# Nanobody variants against a CENP-V/GFA domain-containing protein

Target, a CENP-V/GFA domain-containing protein (possibly one domain of it): MIYQGSCHCGAITFEVEAPDEVEVENCNCSICNMSGFLHLIVPQHHFRLISGADNITTYTFNTGVAKHTFCKTCGIKPFYIPRSNPDGVDVNLRCLTPQPKAVKIVAFDGQNWEQHAYTLAHKSL

Starting nanobody, numbered sequentially along the chain: EVQLVESGGGLVQAGGSLRLSCVASGITIGDFIMAWYRQPPGNERDWVATIAGGVTYYADSVKGRFTVSRDNAKNTLYLQMNSLEPEDTATYYCWDLRENIWGQGTLVTVSS

Backbone model:
Amino acid sequence: MIYQGSCHCGAITFEVEAPDEVEVENCNCSICNMSGFLHLIVPQHHFRLISGADNITTYTFNTGVAKHTFCKTCGIKPFYIPRSNPDGVDVNLRCLTPQPKAVKIVAFDGQNWEQHAYTLAHKSL
Amino acid sequence: EVQLVESGGGLVQAGGSLRLSCVASGITIGDFIMAWYRQPPGNERDWVATIAGGVTYYADSVKGRFTVSRDNAKNTLYLQMNSLEPEDTATYYCWDLRENIWGQGTLVTVSS
């Protein structure tokens, strides 16, 4: 299933290949909680940026492994490169149209990331 | 310092071919998401093609005429452009998602 994605102002648009039924993570770490991000992790070849590459601003902190990408105009974080899956793309489910037909939201304890991150590895394979 | 440097642009007659190169330094391009964009004179930058892993995607306007590829041994991204049309006239840029960097661009002019 191909989903359309965008930031709020429409400057960044993309496509995501994902199943009709998806499991997404609701992470309690500070940046995820502050951004309201619902994690749909996909392999990099299931993600295609259509427009707005020049409207992306990137934020890194701590190890710098995660590449947090925002729209520089409207501030929305439509996707990013996660620390758990640096070979994949982490898409904000909230930015997709249409929404997947079935969504299972699973709490993820990102405050204890090292203890739990292994459970996500398969999602970028 | 991470850099992308495009080359291979020039003047070509309609129906002709060109191969653009984008050499990366300071990073290893590997299998990560990279793309080609173009900016026609007086217009905004438009998406042309993306490569991710081993999968390629193309804008409708270039499907069947352009092919994106990469050579990891040379740390280089390529755009093979065939059956060129005057509407393909633009400055072509390569882009890397991970570092969010652009090259300086290479000009392609297609004359009728």

All structures and outcomes here are computed predictions, and none has been checked by experiment.

## The three CDRs at the target surface

The first variant was Y57K/E99D/N100L. Binder Tyr57 had hydrogen-bonded to the backbone of target His45 and packed against Arg48. In CDR3, Glu99 had formed a salt bridge with target Lys67, and Asn100 had packed against Ile56 and bonded to its backbone. It seemed from the prediction that this variant bound far less strongly than the starting design, which remained the parent (the best design so far). It could not be placed reliably, perhaps because three polar contacts were disturbed at once.

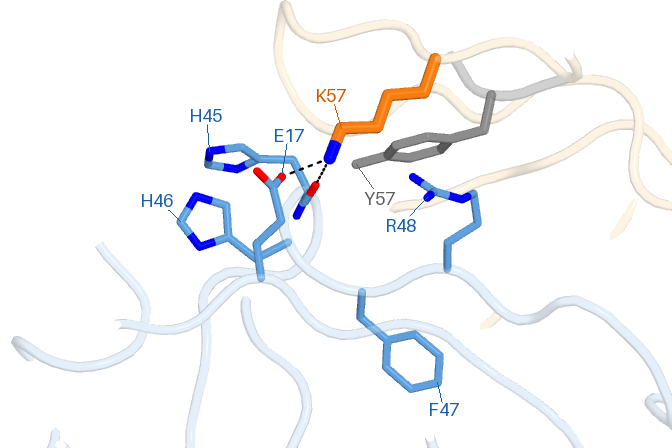
Y57K near target His45 and Arg48, with the old side chain gray, the new one orange and target residues blue. Dashes in these pictures mark polar contacts in a single prediction; the text goes by what most predictions agree on, which may be fewer bonds.

D31L/I33T/L97F altered binder Asp31 and Ile33, whose backbones bonded to target Gln44, and Leu97, which lay against target Ile81. With these changes, the target was predicted to be held more tightly, and the variant became the parent. Phe97 reached target Phe47, Phe79, Ile81 and Val89, Thr33 bonded to the Leu49 backbone, and Leu31 packed against Gln44 and His45. Binder Phe32 also gained contacts, while CDR2 lost its hold on target His45. The larger ring at 97 plausibly filled a hydrophobic patch, though no change was isolated.

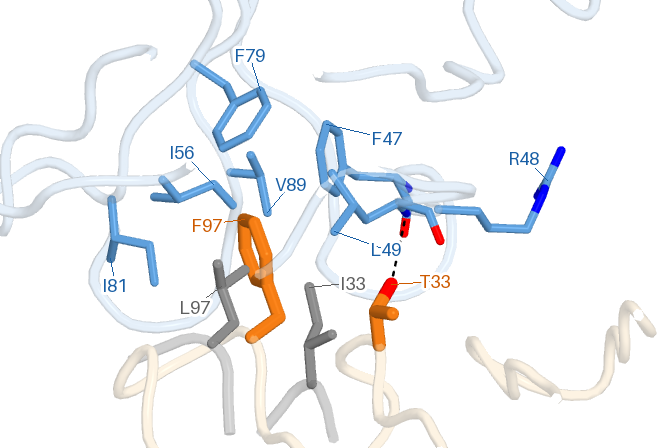
L97F and I33T with target Phe47, Leu49, Phe79, Ile81 and Val89.

## CDR1 and the surface around target Gln44

F32G removed a binder ring that lay against target Gln44, Asp87, Gly88 and Val89. The variant probably bound far less strongly, according to the model, and the parent was kept. Gly32 only grazed Gln44, and binder Leu31 and Thr33 lost their hydrogen bonds. The ring apparently both covered this surface and steadied the loop.

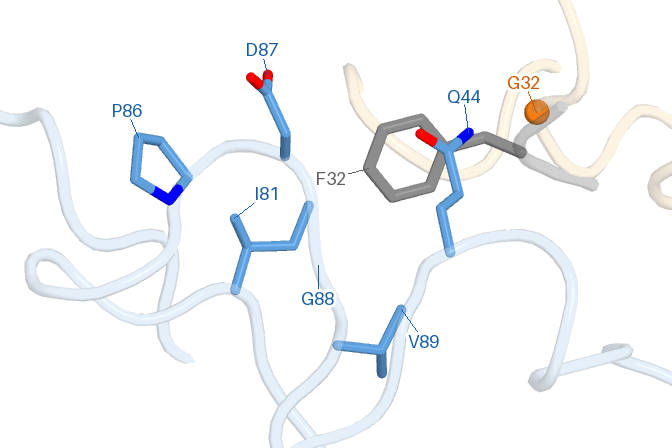
F32G beside target Gln44, Asp87, Gly88 and Val89.

M34T changed binder Met34, which had no lasting contact with the target. This variant appeared in the prediction to bind about as strongly as the parent, and was not carried forward. Thr34 also stayed clear of the target, and binder Leu31 lost its contacts at no evident cost.

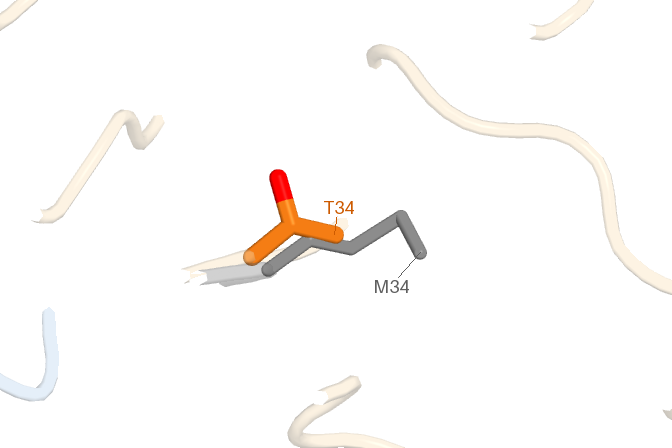
M34T, with no target residue close enough to draw.

T33R/G53L/F97L replaced binder Thr33, bonded to the target Leu49 backbone, Gly53, which grazed His45, and Phe97, in the hydrophobic patch. The expected grip on the target was far weaker, so the parent stayed. No dependable complex emerged. Arginine may have been too long for position 33, and leucine probably covered less of the patch.

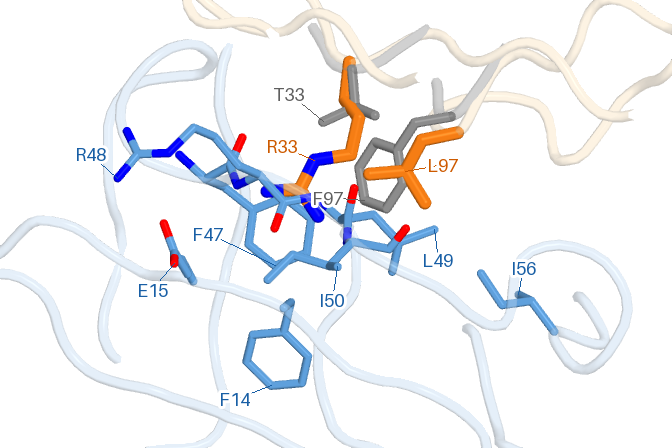
F97L and T33R laid onto the parent's pose, near target Phe47, Arg48 and Leu49.

L31F/F32L swapped two binder neighbors: Leu31, against target Gln44 and His45, and Phe32, against Gln44 and Asp87 to Val89. Modelled binding was far weaker, and the swap was dropped. Its position on the target was uncertain, suggesting that a ring at 31 could not stand in for one at 32.

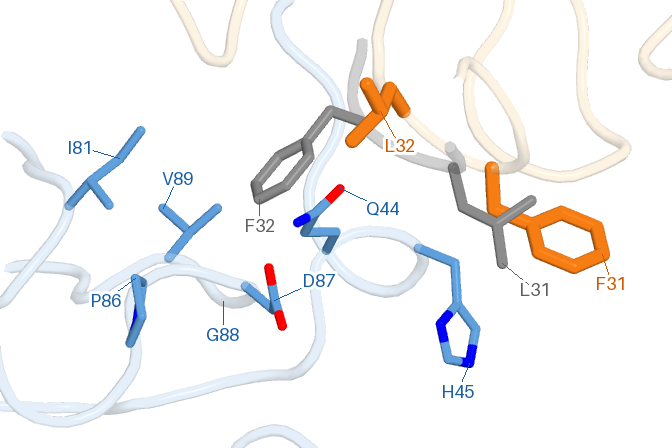
F32L and L31F around target Gln44, His45 and Asp87 to Val89.

F32L/V55K/F97Y changed binder Phe32, beside target Gln44, Val55, against Arg48, and Phe97, in the hydrophobic patch. The prediction suggested far weaker binding than for the parent, which was retained. No binding mode was resolved. Lysine may have been repelled by target Arg48, and tyrosine may have pushed a hydroxyl among nonpolar side chains.

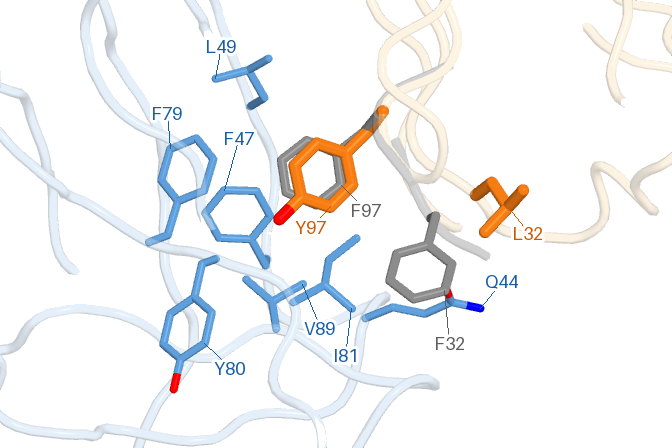
F97Y and F32L with target Gln44, Phe47, Phe79, Ile81 and Val89.

G30N/F32Y altered binder Gly30, which only brushed target Gln44, and Phe32, which packed there and along Asp87 to Val89. The target was predicted to be held far more weakly, and neither change was kept. The model found no convincing fit. The added hydroxyl may have lacked room, or the loop may have needed glycine's flexibility.

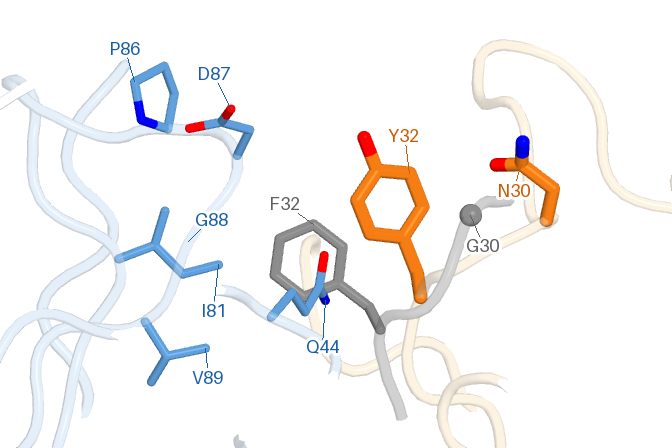
F32Y and G30N near target Gln44 and Asp87 to Val89.

I29L/F32W paired a change at binder Ile29, which made no regular target contact, with another at Phe32, on the same Gln44 surface. This variant was computed to bind more strongly and became the parent. Trp32 kept the old contacts, reached target Ile81 and added a hydrogen bond to Gln44. Binder Arg45 also gained a salt bridge with target Asp54. The broad indole ring and its NH donor were the likely reason, although Leu29, still away from the target, could have contributed indirectly.

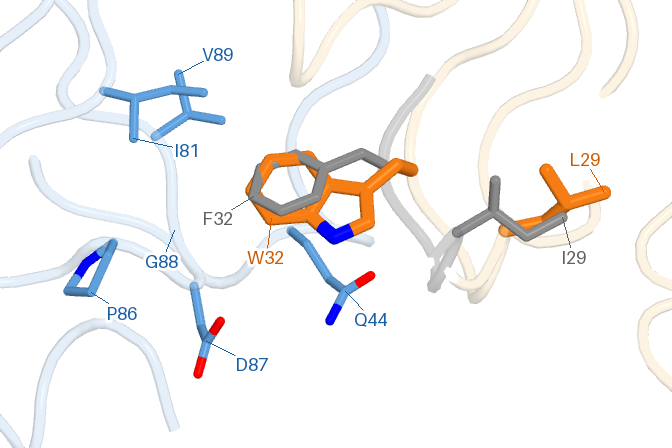
F32W and I29L with target Gln44, Ile81 and Asp87 to Val89.

## CDR2, the strand at target Arg48 to Ile50, and neighboring contacts

T50L replaced binder Thr50, which hydrogen-bonded to the backbone of target Ile50. It seemed from the model that the variant bound far less strongly, so the parent stood. No trustworthy placement was found. Leucine is larger and has no hydroxyl, so it probably crowded the strand and left a backbone group unpaired.

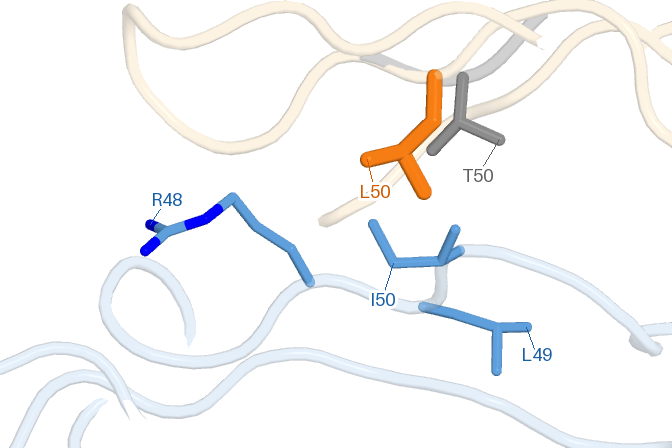
T50L beside target Arg48, Leu49 and Ile50.

Y57F/F97Y removed one hydroxyl and added another. Binder Tyr57 by then hydrogen-bonded to target Glu15 and Arg48 and packed against Ile50, while Phe97 sat in the hydrophobic patch. With both changes, the predicted hold was far weaker, and they were discarded. The complex was poorly defined, consistent with a hydroxyl suiting the charged site but not the nonpolar one.

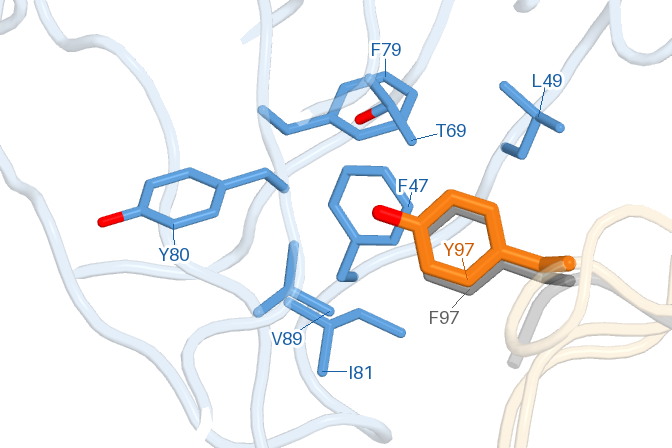
F97Y among target Phe47, Leu49, Phe79, Ile81 and Val89.

W32Y/Y57D/N100L replaced binder Trp32, bonded to target Gln44, Tyr57, bonded to Glu15 and Arg48, and Asn100, now only loosely near Ala53, Ile56 and Thr58. The variant was expected to bind far less strongly and was set aside. It had no reliable pose. Two well-connected rings had been replaced, and aspartate may have been repelled by target Glu15.

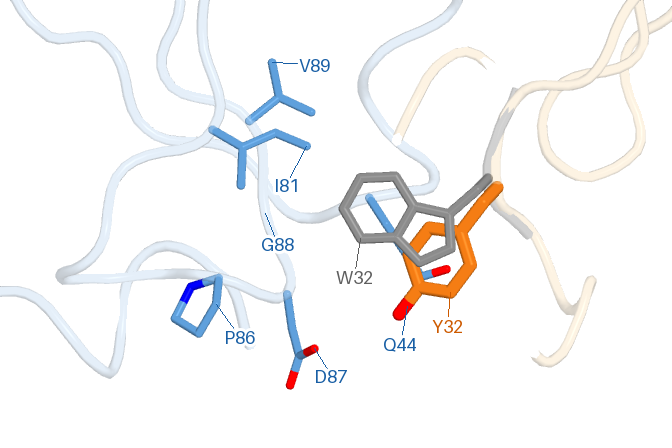
W32Y laid onto the parent's pose, near target Gln44, Ile81 and Asp87.

V55L/Y57F changed two binder residues that rested on target Arg48, with Tyr57 also bonding to it and to Glu15. Binding appeared far weaker in the prediction, and the parent was kept. The nanobody could not be positioned with confidence. Loss of the hydroxyl was again a plausible cause, though the bulkier leucine could also have interfered.

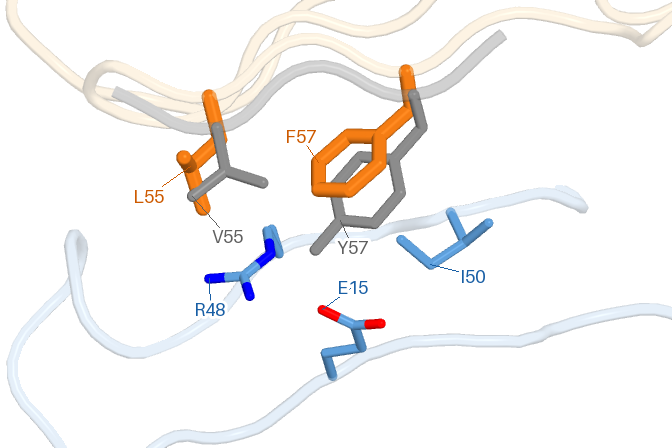
Y57F and V55L with target Glu15, Arg48 and Ile50.

L31F/T33N/F97L altered binder Leu31, against target Gln44 and His45, Thr33, on Leu49, and Phe97, in the hydrophobic patch. The target was modelled as far more weakly held, so the parent was unchanged. The nanobody shifted: Phe31 moved to target Asp87, Asn33 bonded to Gln44 and the Phe47 backbone, and Leu97 touched only Phe47 and Ile81. Binder Trp32 lost its bonds to Gln44. The new contacts apparently could not offset the losses at 32 and 97.

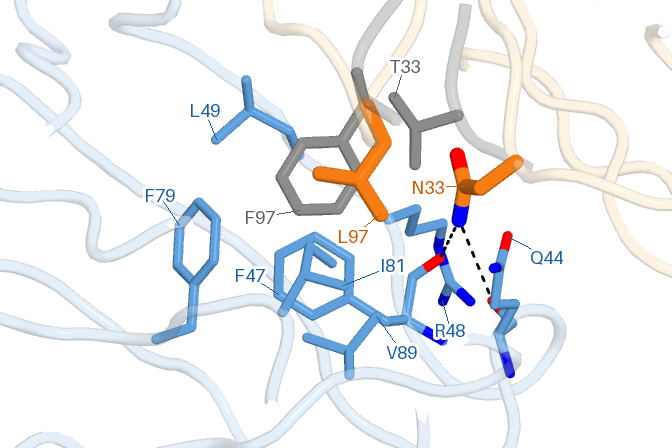
F97L and T33N near target Gln44, Phe47, Leu49 and Ile81.

T33I/Y57K changed binder Thr33, bonded to the target Leu49 backbone, and Tyr57, bonded to Glu15 and Arg48. This variant probably bound far less strongly, by the model's estimate, and was not kept. Its placement was unresolved. Isoleucine lacks threonine's hydroxyl, and lysine could complement Glu15 but not Arg48.

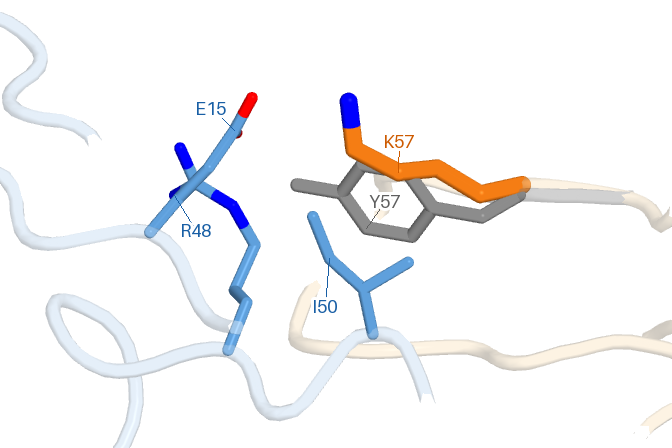
Y57K laid onto the parent's pose, beside target Glu15, Arg48 and Ile50.

L31T/Y57W replaced binder Leu31, against target Gln44 and His45, and Tyr57, between Glu15, Arg48 and Ile50. The prediction pointed to far weaker binding, and the parent remained. No credible complex formed. Tryptophan kept an aromatic ring but probably could not reproduce tyrosine's hydrogen bonds, and the part played by Thr31 was unclear.

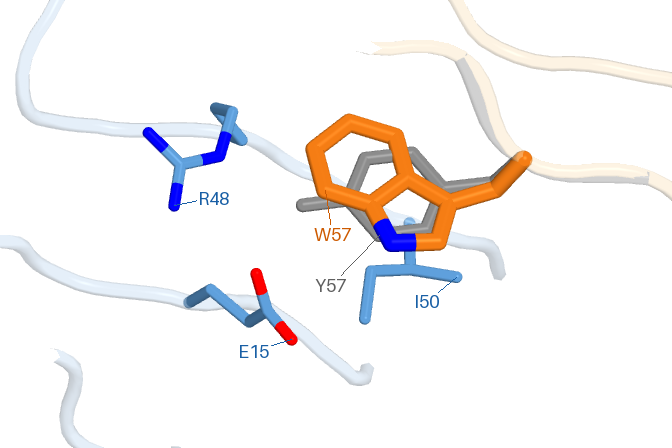
Y57W laid onto the parent's pose, beside target Glu15, Arg48 and Ile50.

## Positions in CDR1 and CDR2

M34T was tried on the parent carrying Leu29 and Trp32, where binder Met34 still had no consistent target contact. The target was predicted to be held more tightly, and this variant became the parent. Thr34 stayed away from the target, while binder Leu31 and Trp32 lost backbone bonds to target Gln44. The contacts did not explain the gain. Since the change had been neutral earlier, its effect may have depended on the surrounding loop.

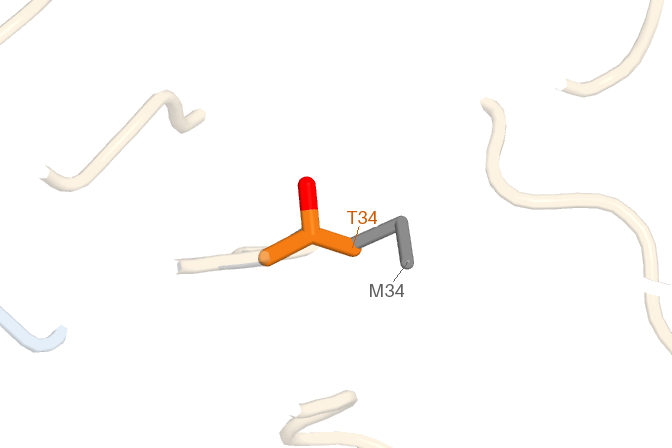
M34T, with no target residue within drawing range.

T50Y replaced binder Thr50, which packed against target Ile50 and bonded to its backbone. The variant was computed to bind far less strongly and was dropped. It settled into no clear pose. With both leucine and tyrosine disfavored, this site seemed to need a small side chain with its hydroxyl close to the backbone.

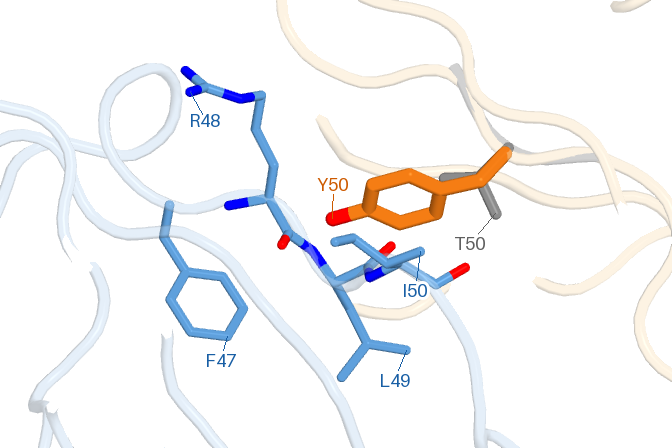
T50Y laid onto the parent's pose, against target Phe47 to Ile50.

W32F/Y57K changed binder Trp32, which bonded to target Gln44 and reached Ile81, and Tyr57, which bonded to Glu15 and Arg48. It seemed from the prediction that binding was far weaker, and the parent was retained. Phe32 bonded to Gln44 only through its backbone and no longer reached Ile81. Lys57 formed a salt bridge with Glu15 but left Arg48, and binder Thr50 lost its hydrogen bond. The salt bridge apparently could not compensate.

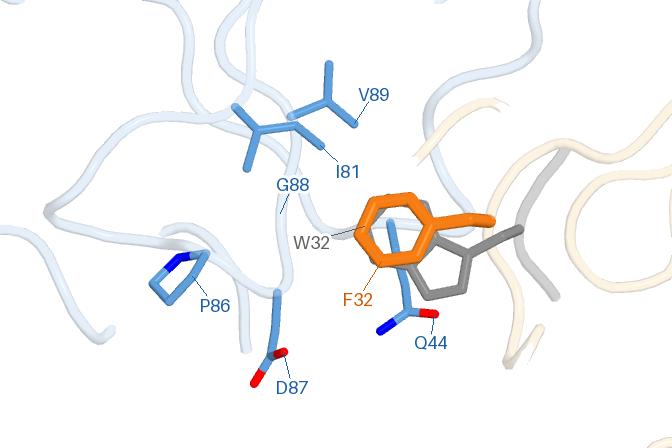
W32F with target Gln44, Ile81 and Asp87 to Val89.

## The interface as a whole

The best design carried I29L/D31L/F32W/I33T/M34T/L97F. It was predicted to bind far more strongly than the starting nanobody, with a confidently modelled interface.

Final sequence: EVQLVESGGGLVQAGGSLRLSCVASGITLGLWTTAWYRQPPGNERDWVATIAGGVTYYADSVKGRFTVSRDNAKNTLYLQMNSLEPEDTATYYCWDFRENIWGQGTLVTVSS

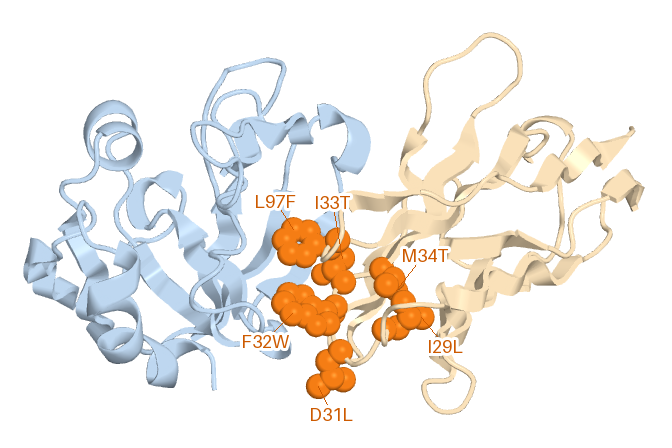
The final complex, with the target pale blue, the binder pale orange and side chains that differ from the start as orange spheres.

The predictions favored two large rings on the binder: tryptophan at 32, bonding to target Gln44 and covering Ile81, Asp87 and Gly88, and phenylalanine at 97, against target Phe47, Leu49, Phe79, Ile81 and Val89. They favored small hydroxyl side chains at binder 33 and 50, where threonines bonded to the backbone of target Leu49 and Ile50. Tyrosine was preferred at binder 57, linking target Glu15 and Arg48. Every variant replacing it fared far worse, although each also carried other changes.

Around this core, binder Tyr37, Trp47, Trp95 and Trp102 covered the target from Leu49 to Ile56, and binder Arg45 and Arg98 paired with target Asp54 and Asp87. None of these binder residues was varied.

The clearest things to avoid, by these predictions, were removing the side chain at binder 32 and adding bulk at 50. Leucine or tyrosine at 32, a return to leucine or a change to tyrosine at 97, and replacements for Thr33 or Val55 were also disfavored, but only as parts of combined changes.